Target, an odorant binding protein from Liriomyza: MKFITFLLCAGAALAFVQCQDMPEKMKAIKEACQVESRASEDDIKAIAQGMPATSREGKCYHACFMKKLEVLSESGKLDAVKTKAFVSTLSQGNDLTTFMDIIDNCAPIEVEANHCEAASQYADCFTTMAKDKGVKLPRL

Starting design, a 75-residue minibinder: SPEAEEEARLLRALIEIFKEMYRQLQEMLKEHKKEQEEEPDELNEMFIQMVKRAIRKVAKAIEALQEELEEVENQ

Modelled complex:
């Protein structure tokens, strides 16, 4: 078997396994963060539709989710390496290159000590840069 | 040759394994797209994109395996 064929098979098998495990993991994170933040169903629906979080509880729900995915560190700073790894599971090609650039530009911004506000500030940075670059963010 | 026949048998087995992965991913995609139409959800949309990416990777792997099988069978 050619080496390139082996790499394609290994990558496909890994992607398949990730799809088997991810739904249960994401459901558990959603449930835990809903309880932790006390976000209303209306807040969660708005975020699911790609709208910015406006309530304190909605912002905290988003921050909790980002922490559970390890995108936001326990210190409240964006983890650029882990965020890039996560986005790589969702995108490819020119969009992926653009998302990598957005993460590099947004990770060093100054954010508030309150993690709920920090998460909102990172989300605003991502949204602004995605609009400027003409790409759609994964709805997260 | 016996070596070529063994390689062809292994390639066919791998192709069947990856075709089963493809079928399962297509069923996952169908189910979650239906759920997304009924009740849009941020997590469900993310999962749909993951499944679409996995389908493309599995399809490319099947194509590569089929090309190798053809080369082996034509030697």

The site ran along the target's N-terminal helix, past Thr5, Cys9, Ala12, Phe16 and Cys19, to a mostly nonpolar patch around Met22, Met26, Phe86, Leu90 and Leu140, flanked by Lys30 and Arg139. The binder's first helix lay against the N-terminal helix, while its second spanned the whole site. Every structure and binding outcome described here was computed, not measured.

The first step was K57H, in the binder's second helix, where Lys57 rested on target Ala12. Our model estimated that the replacement did not change binding. Histidine kept that contact, suggesting that this small nonpolar surface had no need of a positive charge. The starting design remained the baseline.

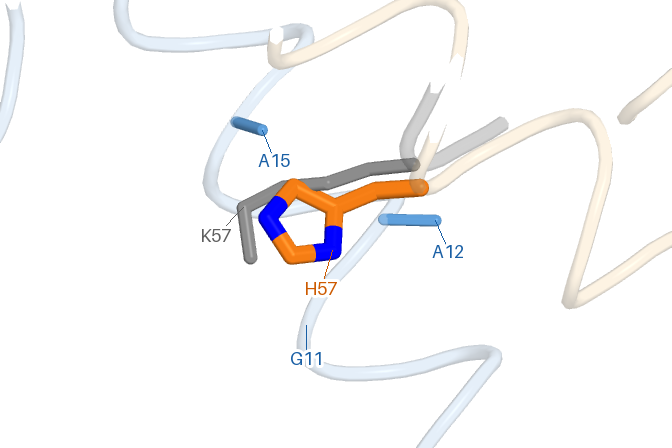
K57H, with the old side chain in gray, the new one in orange, and target Gly11, Ala12 and Ala15 in blue. The close-ups each come from a single predicted structure, whose polar contacts are dashed; only those that persist from model to model count as bonds in the text.

E71R reversed a charge near the binder's C-terminus, where Glu71 formed a salt bridge with target Lys2. Predicted affinity held. Arginine only grazed Lys2, and binder Glu68 lost its hold on target Thr5, so these peripheral contacts probably contributed little. Glu71 stayed.

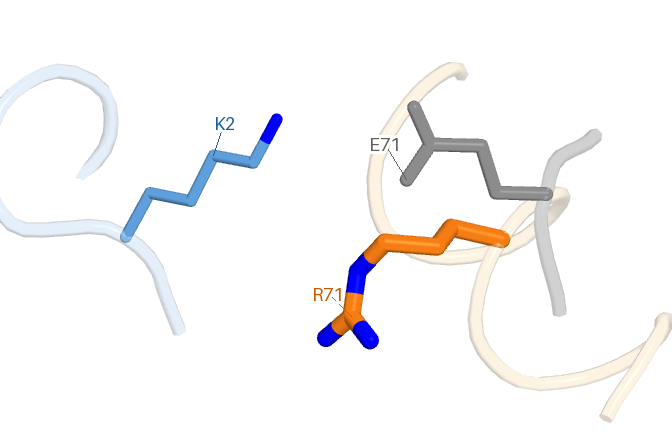
E71R beside target Lys2.

E7M altered a first-helix glutamate that just brushed target Met1. The binder with E7M was predicted to match the baseline, and it was set aside. Methionine made equally faint contact, apparently too far out to bury its nonpolar side chain.

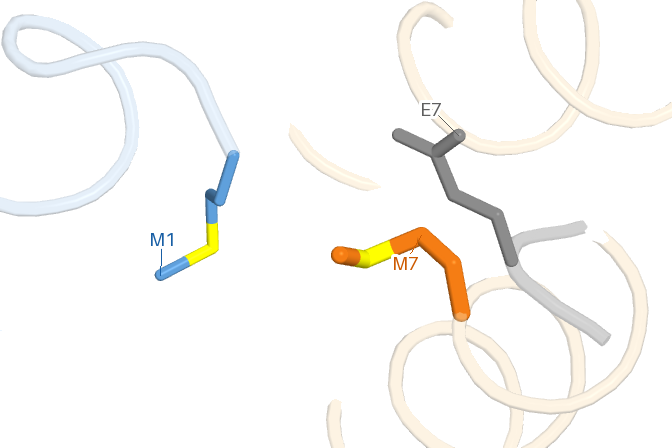
E7M beside target Met1.

L65E put a charge in place of binder Leu65, which lay against target Thr5 and Cys9. Our model estimated no real change in binding. Glutamate still touched Cys9, but it and binder Ala64 and Glu68 no longer packed against Thr5. Close packing there seemed dispensable, and the baseline stood.

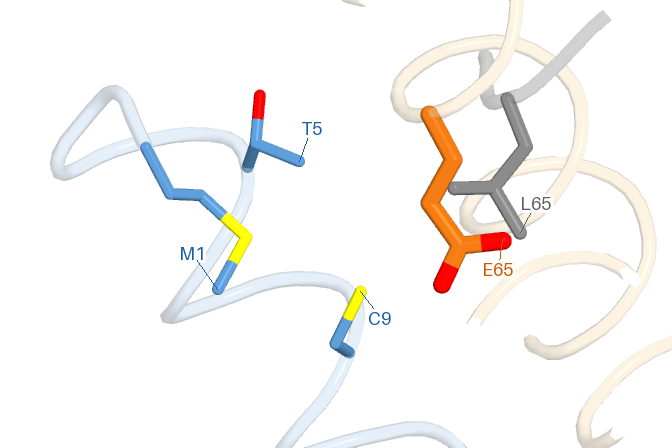
L65E with target Met1, Thr5 and Cys9.

R53Y replaced binder Arg53, which hydrogen-bonded to the backbone of target Ser88 and leaned on Thr89. Affinity was expected to hold, so arginine was retained. Tyrosine gave up the hydrogen bond but lay against Ala15 and Thr89, perhaps an even trade of a polar contact for ring packing.

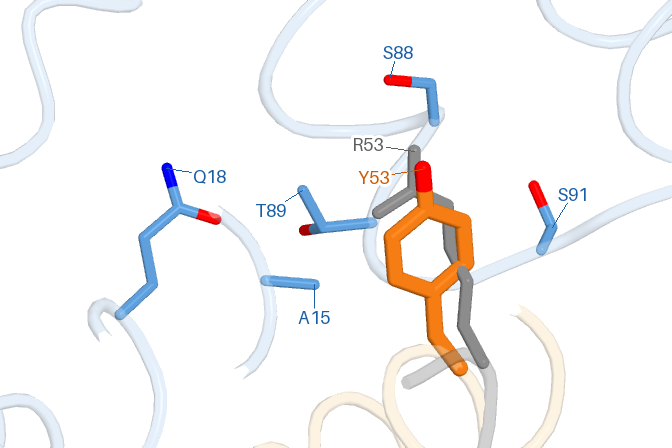
R53Y among target Ala15, Gln18, Ser88, Thr89 and Ser91.

A64Q lengthened binder Ala64, whose methyl group met target Thr5. The binder with A64Q was modelled as level with the baseline and was not kept. Glutamine hydrogen-bonded to Thr5 and reached Leu8, although binder Ala61 lost touch with Leu8. An exposed hydrogen bond may gain little over one made with water.

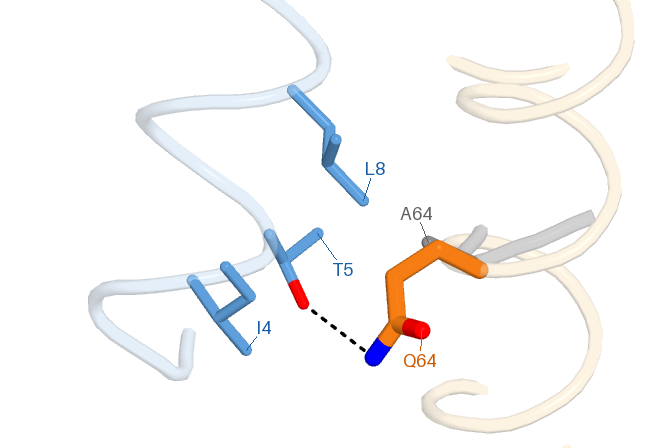
A64Q with target Ile4, Thr5 and Leu8.

A64Y tried an aromatic ring in place of the same alanine beside target Thr5. Our model estimated that binding stayed about the same. Tyrosine covered Ile4, Thr5 and Leu8, so there was evidently room, but the wider contact did not earn it a place in the baseline.

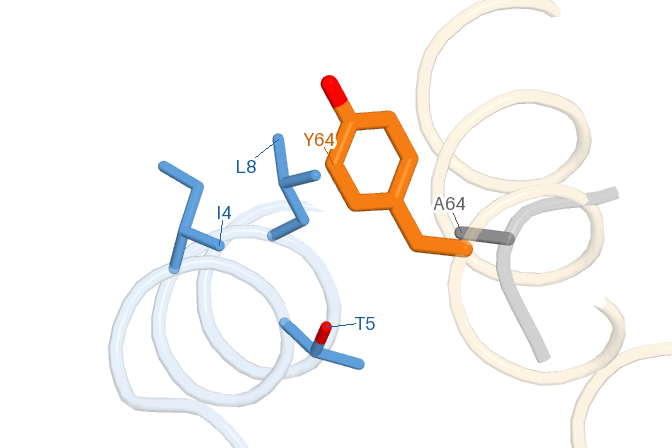
A64Y with target Ile4, Thr5 and Leu8.

A64M offered target Thr5 a flexible, nonpolar neighbour instead of the alanine. Computed affinity again held, and Ala64 remained. Methionine touched Thr5 and Leu8, while binder Ala61 lost Leu8. With such different side chains faring alike, position 64 looked like a permissive edge of the interface.

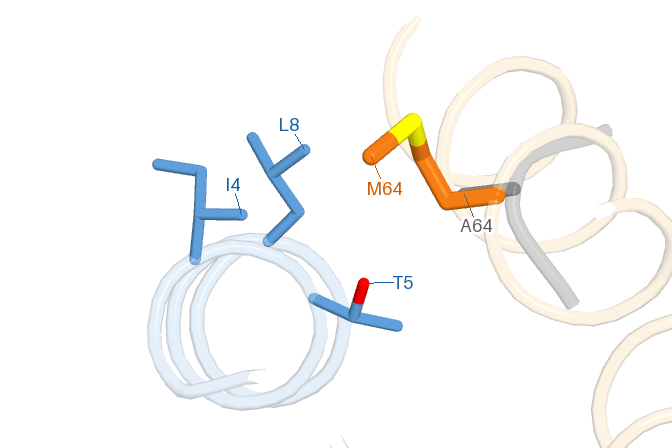
A64M with target Ile4, Thr5 and Leu8.

F47L changed binder Phe47, which sat early in the second helix against target Cys19 and Pro23. The binder with F47L was predicted to outbind the baseline by a wide margin and became the new baseline. Leucine kept Pro23 and exchanged Cys19 for Met22. Nearby, binder Glu42 gained hydrogen bonds to the backbones of target Ala48 and Arg139, and binder Met46 shifted from target Met26 to Pro138. The smaller side chain probably let this end of the helix seat better.

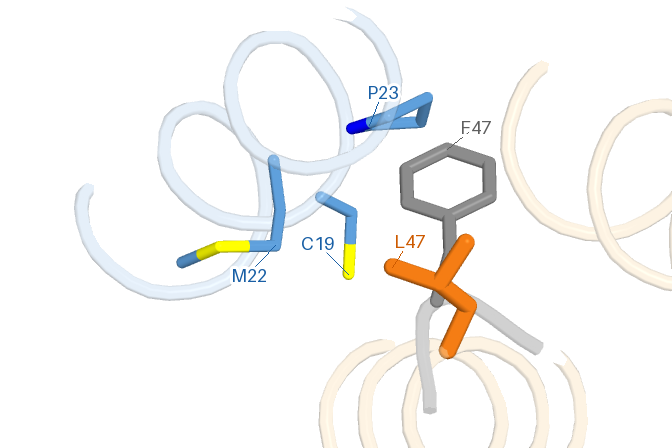
F47L with target Cys19, Met22 and Pro23.

L25F enlarged binder Leu25, a first-helix residue resting on target Phe16 and Cys19. Our model estimated that it greatly diminished binding, and it was dropped. Phenylalanine touched the same residues, but binder Met50 came away from target Gln18 and Thr89, and binder Leu43 from target Phe65. The rigid ring may have nudged the binder out of position.

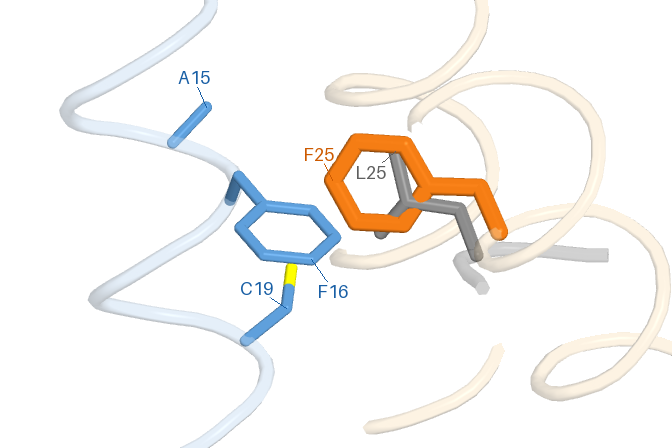
L25F with target Ala15, Phe16 and Cys19.

E42T shortened binder Glu42, which touched target Ala48 and Gly50, shared a backbone-to-backbone hydrogen bond with Ala48, and bonded to the backbone of Arg139. Predicted affinity held, leaving the baseline as it was. Threonine kept the main-chain bond and made another to the Ala48 backbone, possibly making up for the loss of Arg139.

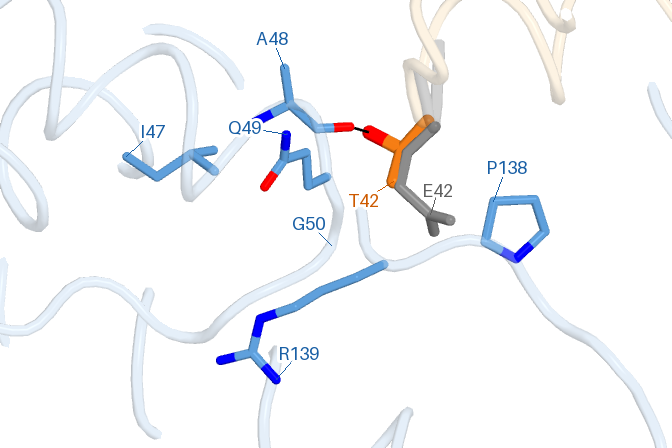
E42T among target Ile47, Ala48, Gln49, Gly50, Pro138 and Arg139.

L47Y put a ring where binder Leu47 nestled against target Met22 and Pro23. The binder with L47Y was predicted to fall far short of the baseline, so leucine stayed. Tyrosine reached the same partners, but binder Glu42 lost its bond to target Arg139, and binder Met50 and Arg56 left target Thr89 and Gln92. Since phenylalanine had also trailed leucine, aromatic bulk was a likelier problem than the hydroxyl alone.

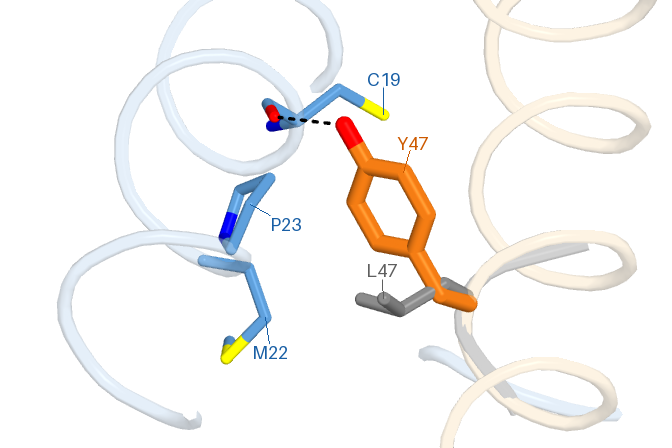
L47Y with target Cys19, Met22 and Pro23.

L25M returned to the binder leucine lying on target Phe16 and Cys19. Our model estimated that binding was essentially unchanged, and Leu25 was retained. Methionine kept only Phe16. A flexible chain could presumably adapt to a space that suited phenylalanine poorly.

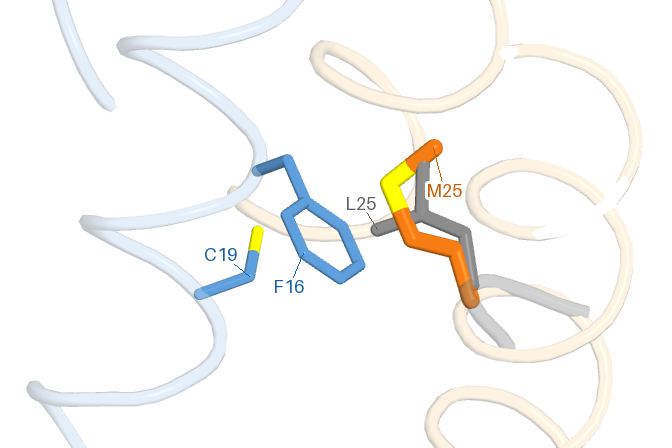
L25M with target Phe16 and Cys19.

D41Y replaced Asp41, in the loop between the binder's helices, which formed a salt bridge with target Lys30. Computed affinity fell sharply, and the replacement was discarded. Tyrosine lay against target Ala48 instead, and binder Leu43 also lost Lys30. The charge pair probably anchored the loop, though the ring's bulk could have shared the blame.

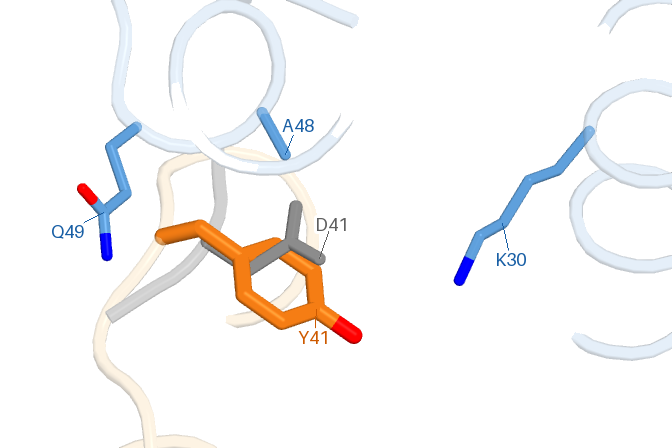
D41Y with target Lys30, Ala48 and Gln49.

E42R reversed the charge of binder Glu42, the residue bonded to the backbones of target Ala48 and Arg139. The binder with E42R was predicted to underperform the baseline and was not adopted. Arginine kept the main-chain bond to Ala48 and touched Gln49, Gly50 and Arg139, but set its positive charge close to that of Arg139. As neutral threonine had been tolerated, repulsion seemed a better explanation than the missing acid.

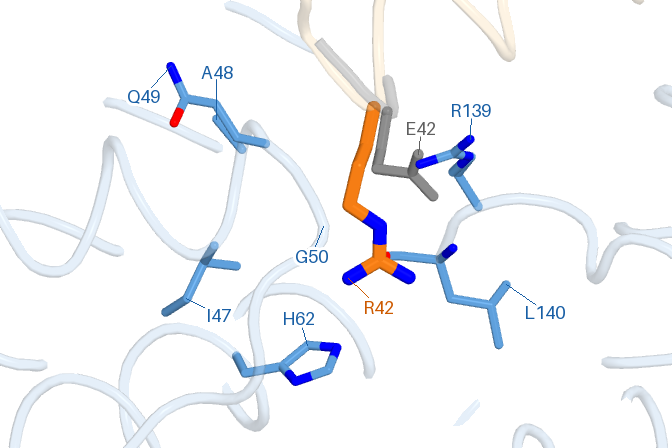
E42R among target Ile47, Ala48, Gln49, Gly50, His62, Arg139 and Leu140.

E68L made binder Glu68 nonpolar, where it touched target Met1, Lys2 and Thr5 and hydrogen-bonded to the Lys2 backbone. Our model estimated that binding did not change, and the baseline carried on. Leucine only rested on Lys2, a further sign that the tip of the target offered little anchorage.

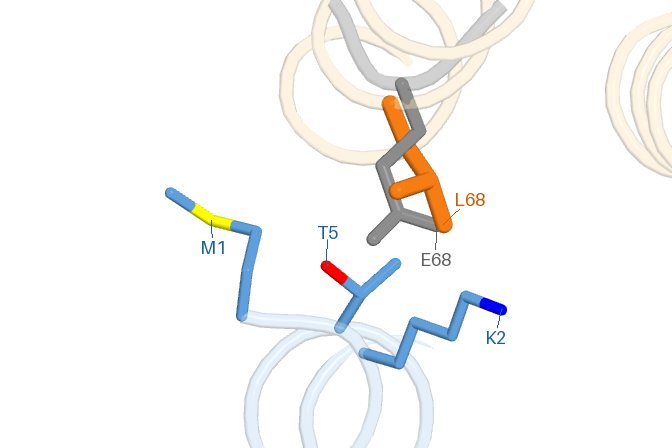
E68L with target Met1, Lys2 and Thr5.

A54D introduced an acid midway along the second helix, where binder Ala54 faced target Ala15. Predicted affinity dropped steeply, so alanine stayed. Aspartate pressed against Ala15 and Cys19, neither able to balance its charge, while binder Leu43, Met46 and Leu47 lost target Lys30, Phe86 and Pro23, respectively. Burying a carboxylate in a tight, nonpolar spot likely disturbed the neighbouring packing.

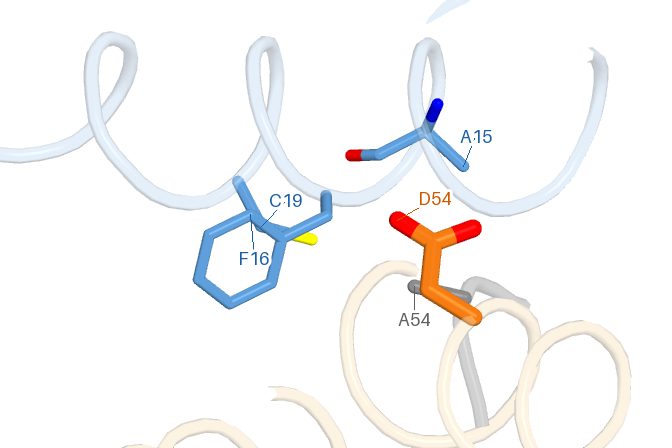
A54D with target Ala15, Phe16 and Cys19.

L65Q placed a neutral amide where binder Leu65 met target Thr5 and Cys9. The binder with L65Q was expected to match the baseline and was not carried forward. Like glutamate earlier, glutamine kept only Cys9, while binder Glu68 gained hydrogen bonds to Thr5 and the Met1 backbone. This end of the helix seemed able to rearrange at little cost.

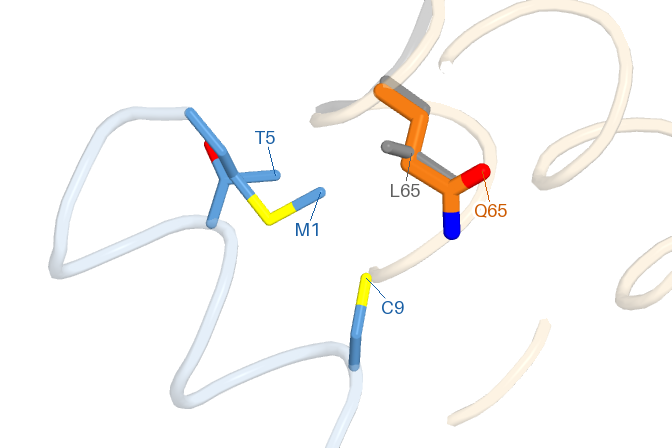
L65Q with target Met1, Thr5 and Cys9.

Q49M changed binder Gln49, a second-helix residue that scarcely reached target Leu90. Our model estimated that it boosted binding, and it joined the baseline. Methionine settled against Leu90, Phe99 and Pro138, while binder Glu45 picked up Pro138 and binder Met46 regained target Met26. A long nonpolar chain probably filled a greasy patch that the amide had left largely unused.

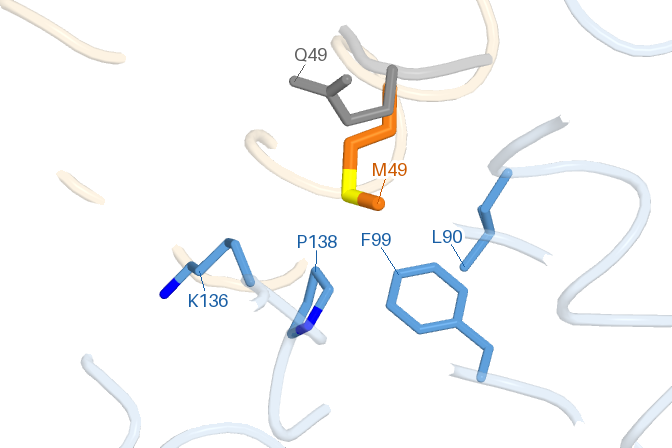
Q49M with target Leu90, Phe99, Lys136 and Pro138.

The best design carried F47L and Q49M. It was predicted to bind far better than the start, and its interface was modelled with confidence.

Final design: SPEAEEEARLLRALIEIFKEMYRQLQEMLKEHKKEQEEEPDELNEMLIMMVKRAIRKVAKAIEALQEELEEVENQ

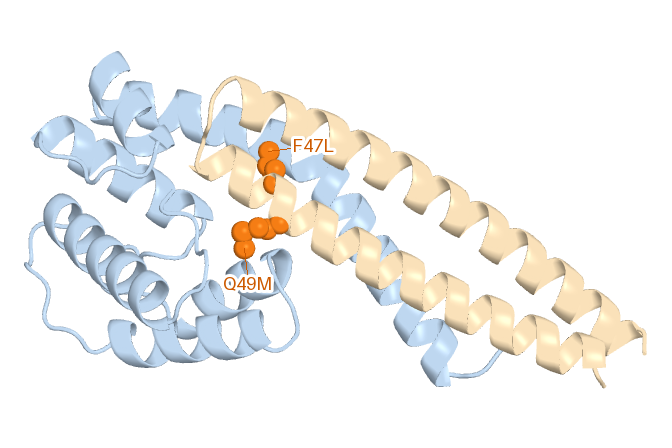
The final complex, with the target in pale blue, the binder in pale orange, and the side chains that differ from the start as orange spheres.

The predictions favored a close nonpolar fit along the early and middle part of the binder's second helix. They called for leucine rather than an aromatic ring at binder position 47, against target Met22 and Pro23, and methionine at 49, against target Leu90, Phe99 and Pro138. Binder Leu43, Met46 and Met50 completed this core, though they were never varied. Small, uncharged alanine was preferred to aspartate at 54, and leucine or methionine to phenylalanine at 25, beside target Phe16.

At the binder's loop end, the predictions favored Asp41 paired with target Lys30, and glutamate or threonine at 42, away from any positive charge that would face target Arg139. Binder positions 7, 53, 57, 64, 65, 68 and 71 accepted every replacement tried without predicted benefit, even when contacts were added. The features to avoid were rings at 25, 41 and 47, a buried acid at 54, and arginine at 42.